Designing a minibinder against UPF0235 protein Acid345_4205

The target is UPF0235 protein Acid345_4205 from Koribacter versatilis.

Target sequence: MIEIRETSSGVSFAVRLQPKAKKTAIIGELNGALKLGVTDPPIDGRANEALIRFVAGLLKVTRSSVTIAAGESSRNKVIRIEGVTAEQVRFRLKVW

Starting binder sequence: SEHELYARNPYNAIFKEAGRVAESPNIQRKLLEFARELRKYVKNPRLRKVIERFIRKARGASDKEAFNLVMKMIDDFEDVEEELQ

The predicted pose of the binder on its target:
Amino acid sequence: MIEIRETSSGVSFAVRLQPKAKKTAIIGELNGALKLGVTDPPIDGRANEALIRFVAGLLKVTRSSVTIAAGESSRNKVIRIEGVTAEQVRFRLKVW
Amino acid sequence: SEHELYARNPYNAIFKEAGRVAESPNIQRKLLEFARELRKYVKNPRLRKVIERFIRKARGASDKEAFNLVMKMIDDFEDVEEELQ
Repeated sequence: MIEIRETSSGVSFAVRLQPKAKKTAIIGELNGALKLGVTDPPIDGRANEALIRFVAGLLKVTRSSVTIAAGESSRNKVIRIEGVTAEQVRFRLKVW
Repeated sequence: SEHELYARNPYNAIFKEAGRVAESPNIQRKLLEFARELRKYVKNPRLRKVIERFIRKARGASDKEAFNLVMKMIDDFEDVEEELQ
């Protein structure tokens, strides 16, 4: 189960990127982080854009609502999402 | 307890602390305090060196830099564990 923290305006949680995937997709959970397959290296800005697009689509929010709070050049990242609750995130992950 | 997690699964402890501080003030100070405490419970000398490297680099860092450094520490923990396989 991923560790989701409520913030004043949304949520934050960790994401662990797995490179060399055929497409961007959820592949599991790792130590409380969401494990996400990406096509590009995790230090690449394209991987960050893919992460943002995927999460925004998953949670039905704008891309500007999703930011990388830490780890822009790391395979382990913390993201922040505005305008959602932890319950909404867990539901979207469950039905994905 | 938190300290029990530090000994059994320091990797998970780092993930949880990184998430916890995301919306907090004084991220650099909090992460330094956490890393110094974590070091007390981690016995593997190669993992201890990773923690010590974080402490050195974060000491003069901004909050943003320290936050990025802790994510790098997680990457380095993974690399050490892979090398032990």

Every structure and outcome here comes from computational prediction rather than experiment.

1. What does Met71→Ile do to the binder, whose methionine in helix 5 rests against the target's Ala70, Gly71, Asn76, Lys77 and Val78? It is predicted to destabilize the complex, so the starting design remains the current lead. No reliable binding pose emerges; perhaps isoleucine, which branches close to the backbone, fits this surface poorly.

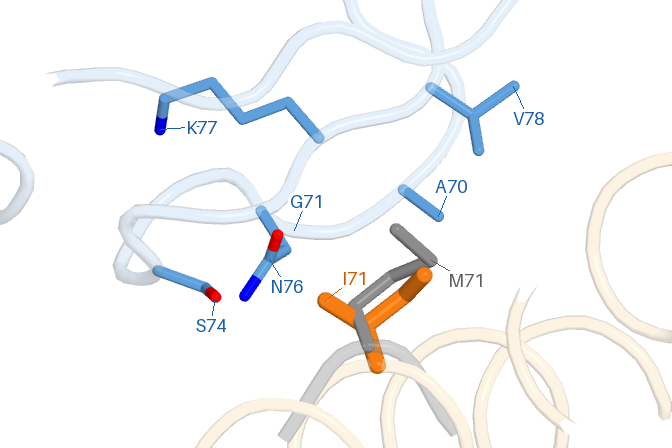
Met71→Ile, with the old side chain in gray, the new one in orange, and target residues including Ala70, Asn76 and Val78 in blue. The close-ups each come from a single predicted structure, whose polar contacts are dashed; some don't hold up in repeat predictions, and the text doesn't count them.

2. How does Arg20→Lys fare in helix 2, where the binder's arginine lies against target Arg5? The substitution is computed to be unfavorable, and the binder's placement becomes uncertain. The charge is unchanged, so arginine's reach or flat guanidinium group may be what matters.

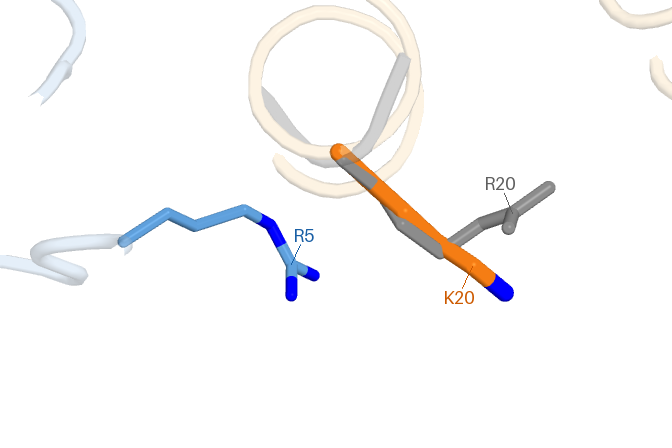
Arg20→Lys near target Arg5, with the variant overlaid on the earlier design's pose.

3. What follows from Tyr11→Thr and Asn68→Asp, when the tyrosine leans on target Asn31 and the asparagine hydrogen-bonds to the backbone of target Gly71? The modelled interface improves greatly, and this design becomes the current lead. Thr11 only grazes Asn31 and Asp68 keeps the backbone bond, while binder Asp75 loses a hydrogen bond to target Ser74. The contacts do not explain the gain, and neither substitution can take the credit alone.

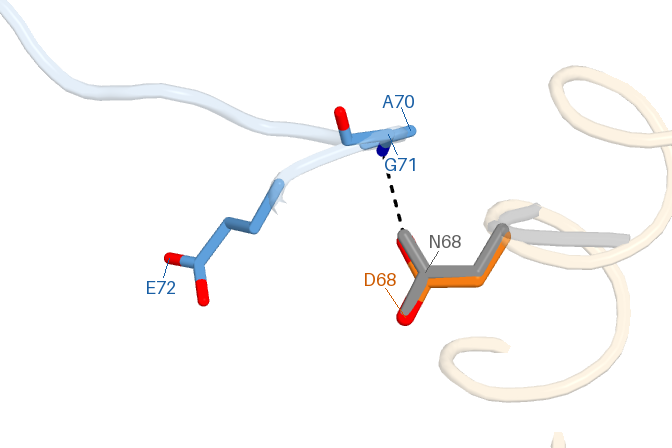
Asn68→Asp beside target Ala70, Gly71 and Glu72.

4. Binder Asp75 hydrogen-bonds with target Arg75 and Asn76, and binder Asp79 forms a salt bridge with that arginine, so what comes of Asp75→Asn with Asp79→Glu? The pair is predicted to destabilize the complex severely, leaving no dependable pose. Removing one charge and moving another outward could each disturb the polar network around this target loop.

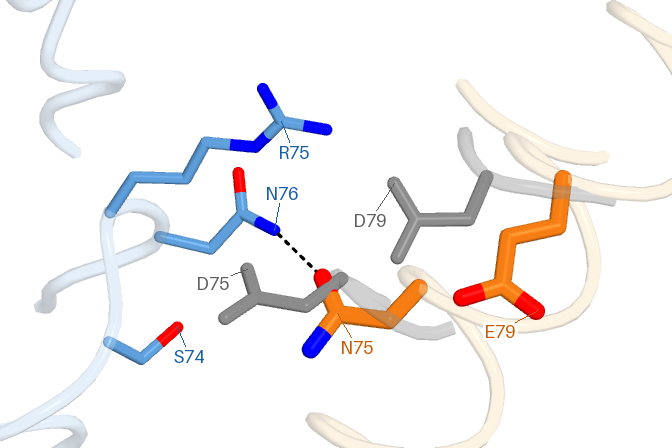
Asp75→Asn and Asp79→Glu with target Ser74, Arg75 and Asn76.

5. What is the effect of Met71→Leu, at the methionine that spans target Ala70, Gly71 and Asn76 through Val78? It is computed to be strongly unfavorable, and the binder cannot be placed with confidence. In this design at least, a flexible, unbranched chain may settle onto the patch more easily.

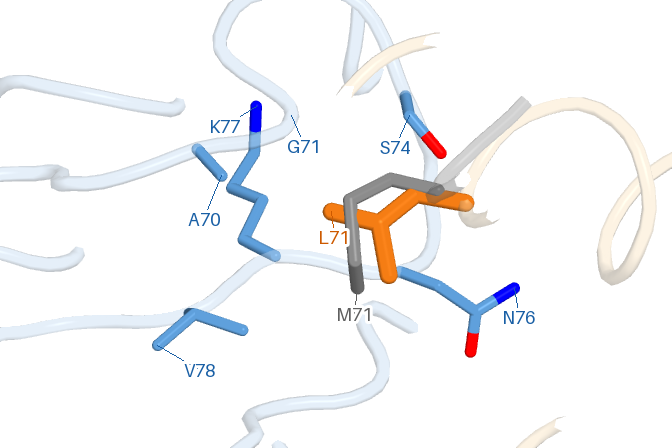
Met71→Leu among target residues including Gly71, Asn76 and Val78.

6. Does Lys72→Ser matter, given that the lysine just brushes target Ser74? The modelled interface is essentially unchanged, and the current lead stays. Serine makes the same glancing contact, which suggests that neither side chain contributes much.

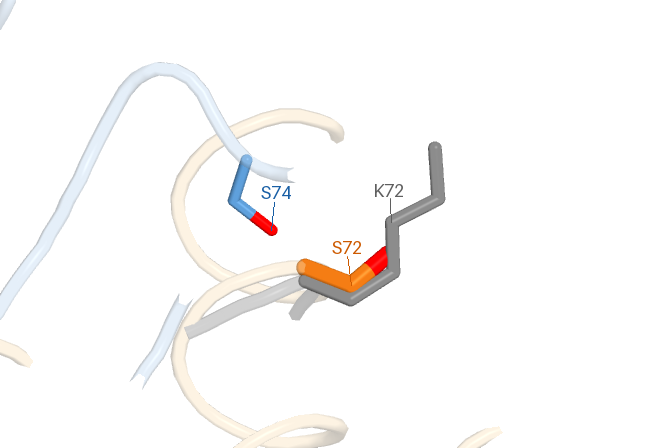
Lys72→Ser next to target Ser74.

7. What happens with Phe15→Asp and Ala22→Gln, where the ring covers target Ala14, Asn31, Ala33 and Asn76, and the alanine's backbone hydrogen-bonds to target Arg80? The modelled interface deteriorates sharply, with no trustworthy pose to inspect. A charge beside the target's alanines may be costly to strip of water, or glutamine may crowd its site; the two effects cannot be separated.

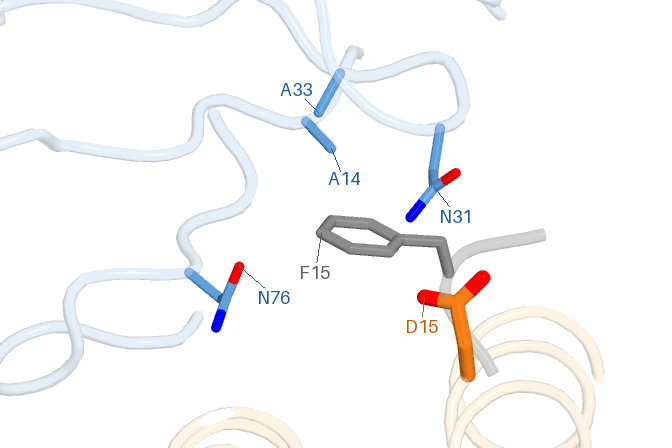
Phe15→Asp facing target Ala14, Asn31, Ala33 and Asn76.

8. Binder Asn12 hydrogen-bonds to target Asn31, while binder Glu23 touches target Thr7 and pairs with target Arg80: how do Asn12→Ala and Glu23→Asp compare? They are computed to be roughly neutral and are not kept. Ala12 still touches Asn31 and Asp23 touches Thr7, but those hydrogen bonds and the salt bridge disappear, as does a bridge from binder Lys16 to target Glu3. Such polar links may add little when water competes for them.

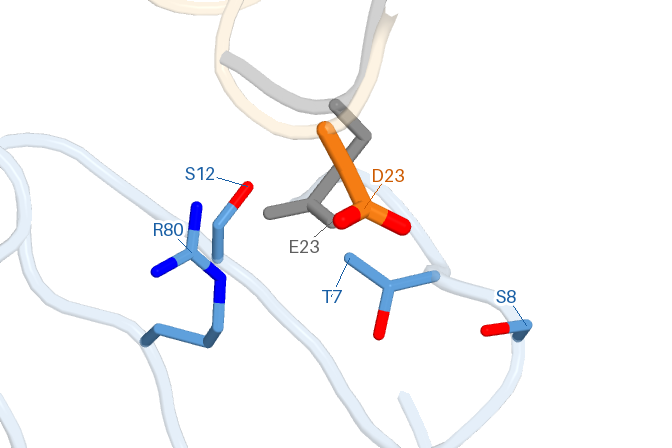
Glu23→Asp with target Thr7, Ser8, Ser12 and Arg80.

9. What about Ala22→Glu with Lys64→Ile, replacing an alanine whose backbone bonds to target Arg80 and a lysine with no lasting target contact? This design is predicted to destabilize the complex. Glu22 meets target Ala69 and trades the backbone bond for a salt bridge to Arg80. That may be a poor exchange, though the isoleucine could also be responsible.

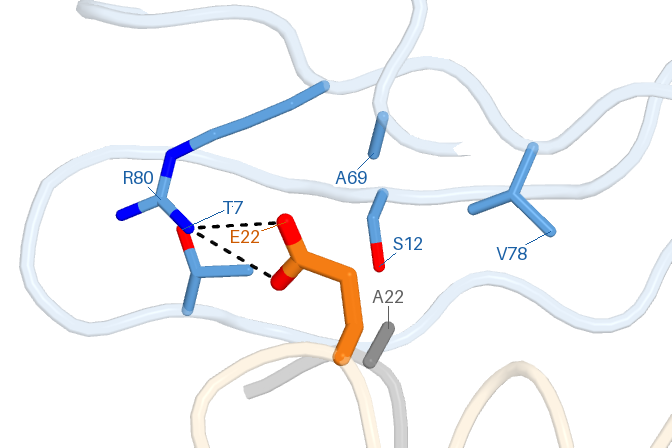
Ala22→Glu near target residues including Ala69, Val78 and Arg80.

10. Do Asn44→Asp and Pro45→Glu, where a binder loop enters helix 4 and neither residue steadily touches the target, make a difference? Predicted stability stays about level, and the current lead is retained. The new residues also stay clear of the target, which probably accounts for the result.

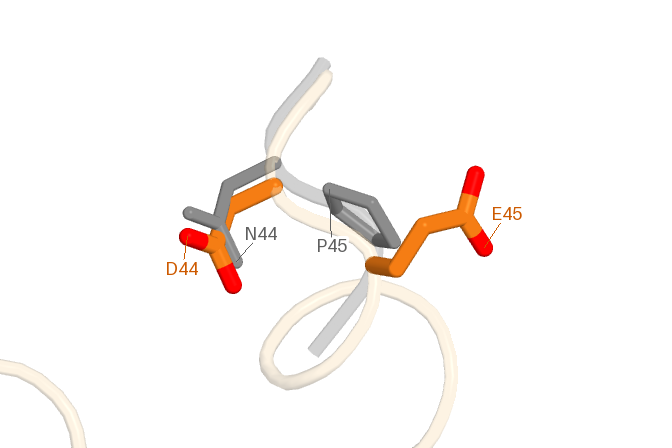
Asn44→Asp and Pro45→Glu, with no target residue near enough to draw.

11. How does the complex respond to Gly19→Val, at a helix 2 glycine whose backbone hydrogen-bonds to target Arg5? The substitution is predicted to stabilize it, and this design becomes the current lead. Val19 nestles against target Arg5, Phe13 and Ala14, and binder Asp75 regains its bond to target Ser74. Valine plausibly fills space over the target's strand that glycine leaves empty.

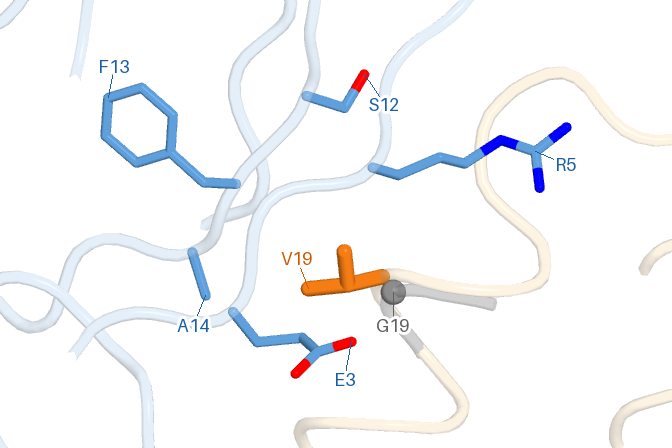
Gly19→Val with target residues including Arg5, Phe13 and Ala14.

12. With that valine against target Arg5, Phe13 and Ala14, what does Val19→Asn bring? The modelled interface deteriorates, so valine stays. Asn19 hydrogen-bonds to target Ser12 and the backbone of target Glu3, but these bonds apparently fail to repay the lost nonpolar packing.

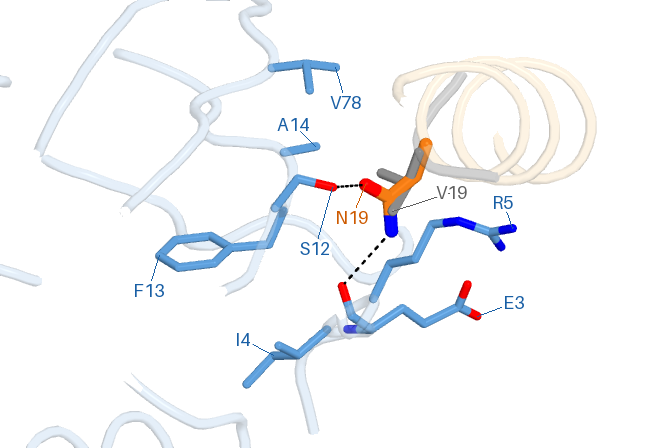
Val19→Asn among target residues including Glu3, Ser12 and Phe13.

13. Binder Thr11 skims target Asn31 and binder Asn12 hydrogen-bonds to its backbone, so where do Thr11→Leu and Asn12→Ala take the design? Together they are computed to be highly unfavorable. Both new residues touch Asn31, but the backbone bond is gone, and binder Asp75 loses its bonds to the backbones of target Arg75 and Asn76 while gaining a salt bridge to Arg75. Since design 8 tolerates Ala12, suspicion falls on leucine or the combination, which may shift the binder.

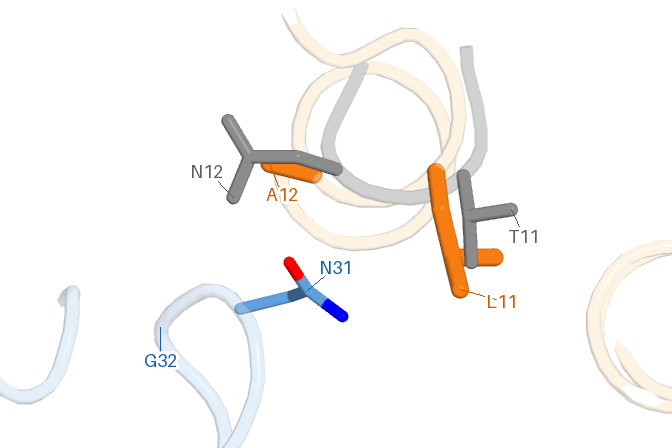
Thr11→Leu and Asn12→Ala beside target Asn31 and Gly32.

14. What results from Phe15→Thr with Glu23→Asp, replacing the ring on target Ala14, Asn31, Ala33 and Asn76 and the glutamate paired with target Arg80? The design is predicted to stabilize the complex greatly and takes over as the current lead. Thr15 hydrogen-bonds to the backbone of Asn31, which binder Asn12 ceases to do, and sits against target Gly32. Asp23 keeps the salt bridge and touches target Thr7. A small hydroxyl-bearing residue may suit the loop around Asn31, although neither substitution is tested alone.

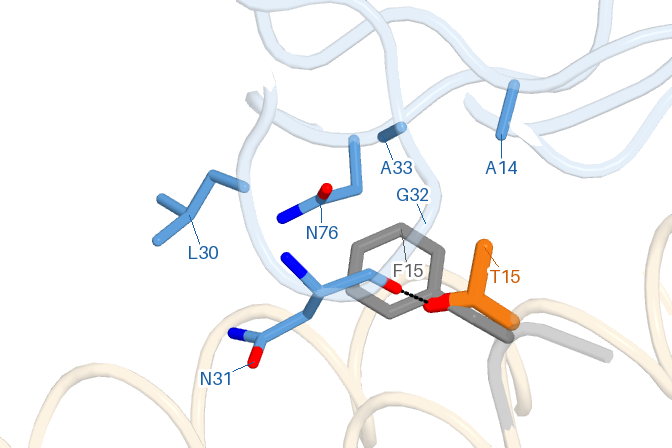
Phe15→Thr with target residues including Asn31, Gly32 and Ala33.

15. How do Asn12→Glu and Met71→Leu fare, when the asparagine touches target Asn31 and the methionine covers target Ala70, Gly71 and Asn76 through Val78? The modelled interface holds about steady, and neither is carried forward. Both new residues keep those contacts, and binder Asn9 gains a hydrogen bond to Asn31. The contrast with design 5 suggests that leucine's cost depends on the surrounding sequence.

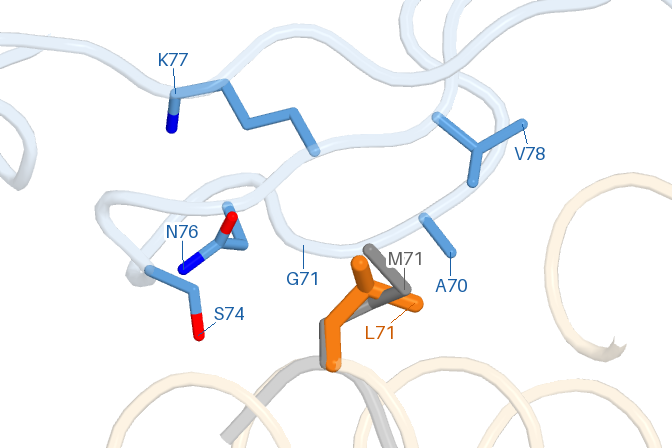
Met71→Leu against target residues including Ala70, Lys77 and Val78.

16. What do Lys72→Asn and Asp75→Trp do, where the lysine grazes target Ser74 and the aspartate hydrogen-bonds with target Arg75 and Asn76? The modelled interface deteriorates badly. Trp75 lies against target Arg16 and Arg75 without those hydrogen bonds, Asn72 makes no persistent contact, and binder Phe67 leaves target Ala69. Because position 72 tolerates serine, losing the aspartate's network is the likelier cause.

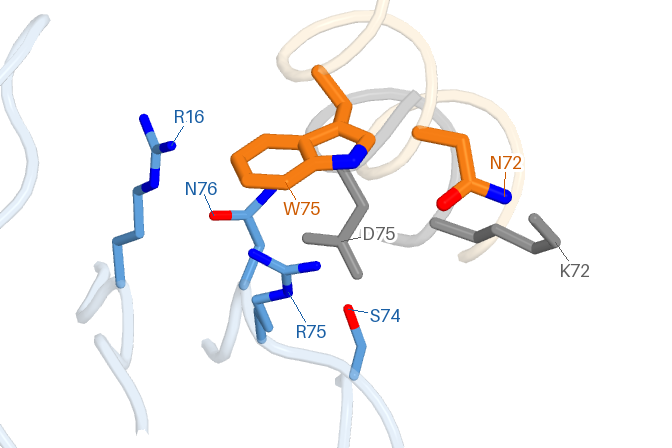
Asp75→Trp and Lys72→Asn with target Arg16, Ser74, Arg75 and Asn76.

17. Binder Asn12 rests on target Asn31 and binder Ile74 on target Asn76: what changes with Asn12→Ala and Ile74→Met? The pair is computed to be about neutral, so the current lead stands. Each replacement keeps its partner, which suggests some freedom at both positions. Added contacts, such as binder Thr15 with target Ala33, bring no evident benefit.

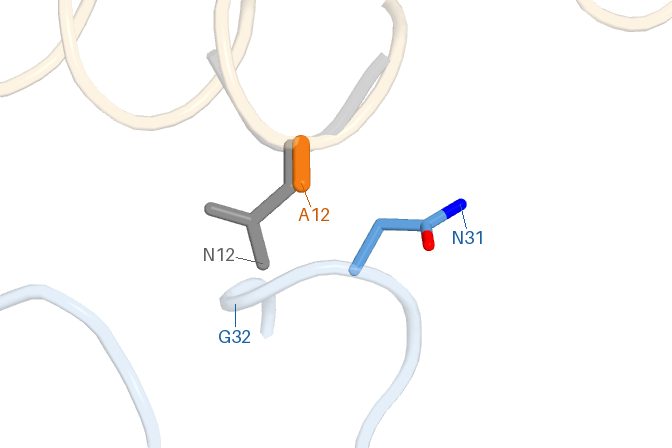
Asn12→Ala near target Asn31 and Gly32.

The best overall is design 14, which carries Tyr11→Thr, Phe15→Thr, Gly19→Val, Glu23→Asp and Asn68→Asp. It is computed to be far more favorable than the start, and its interface is predicted with confidence.

Final binder sequence: SEHELYARNPTNAITKEAVRVADSPNIQRKLLEFARELRKYVKNPRLRKVIERFIRKARGASDKEAFDLVMKMIDDFEDVEEELQ

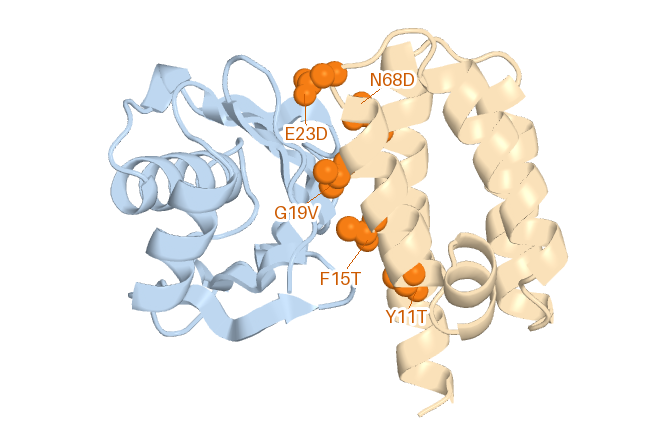
The whole final complex, with the target in pale blue, the binder in pale orange, and side chains that differ from the start as orange spheres.

The predictions favor a binder that holds this target with helices 2 and 5. On helix 2, they favor a compact nonpolar residue at 19, with valine outdoing glycine and asparagine against target Phe13 and Ala14. Small threonines at 11 and 15 suit the loop around target Asn31, although each arrives with a second substitution. Binder Arg20 is preferred to lysine beside target Arg5, and an acidic residue at 23, just past the helix, can pair with target Arg80.

On helix 5, the favored arrangement places nonpolar Phe67 and Met71 over target Ala70 and Val78, with binder Asp68 bonded to the backbone of target Gly71. Methionine is the safest choice at binder position 71, where leucine is tolerated in only one setting. The binder's acidic Asp75, Glu78 and Asp79 engage target Arg16, Arg75 and Asn76, and the bonds from Asp75 to the target backbone appear especially worth preserving.

The predictions caution against isoleucine at 71 and, on the evidence of paired substitutions, against leucine at 11, aspartate at 15, longer side chains at 22 and replacing Asp75. Binder positions 12, 44, 45, 72 and 74 accept some changes with no computed gain.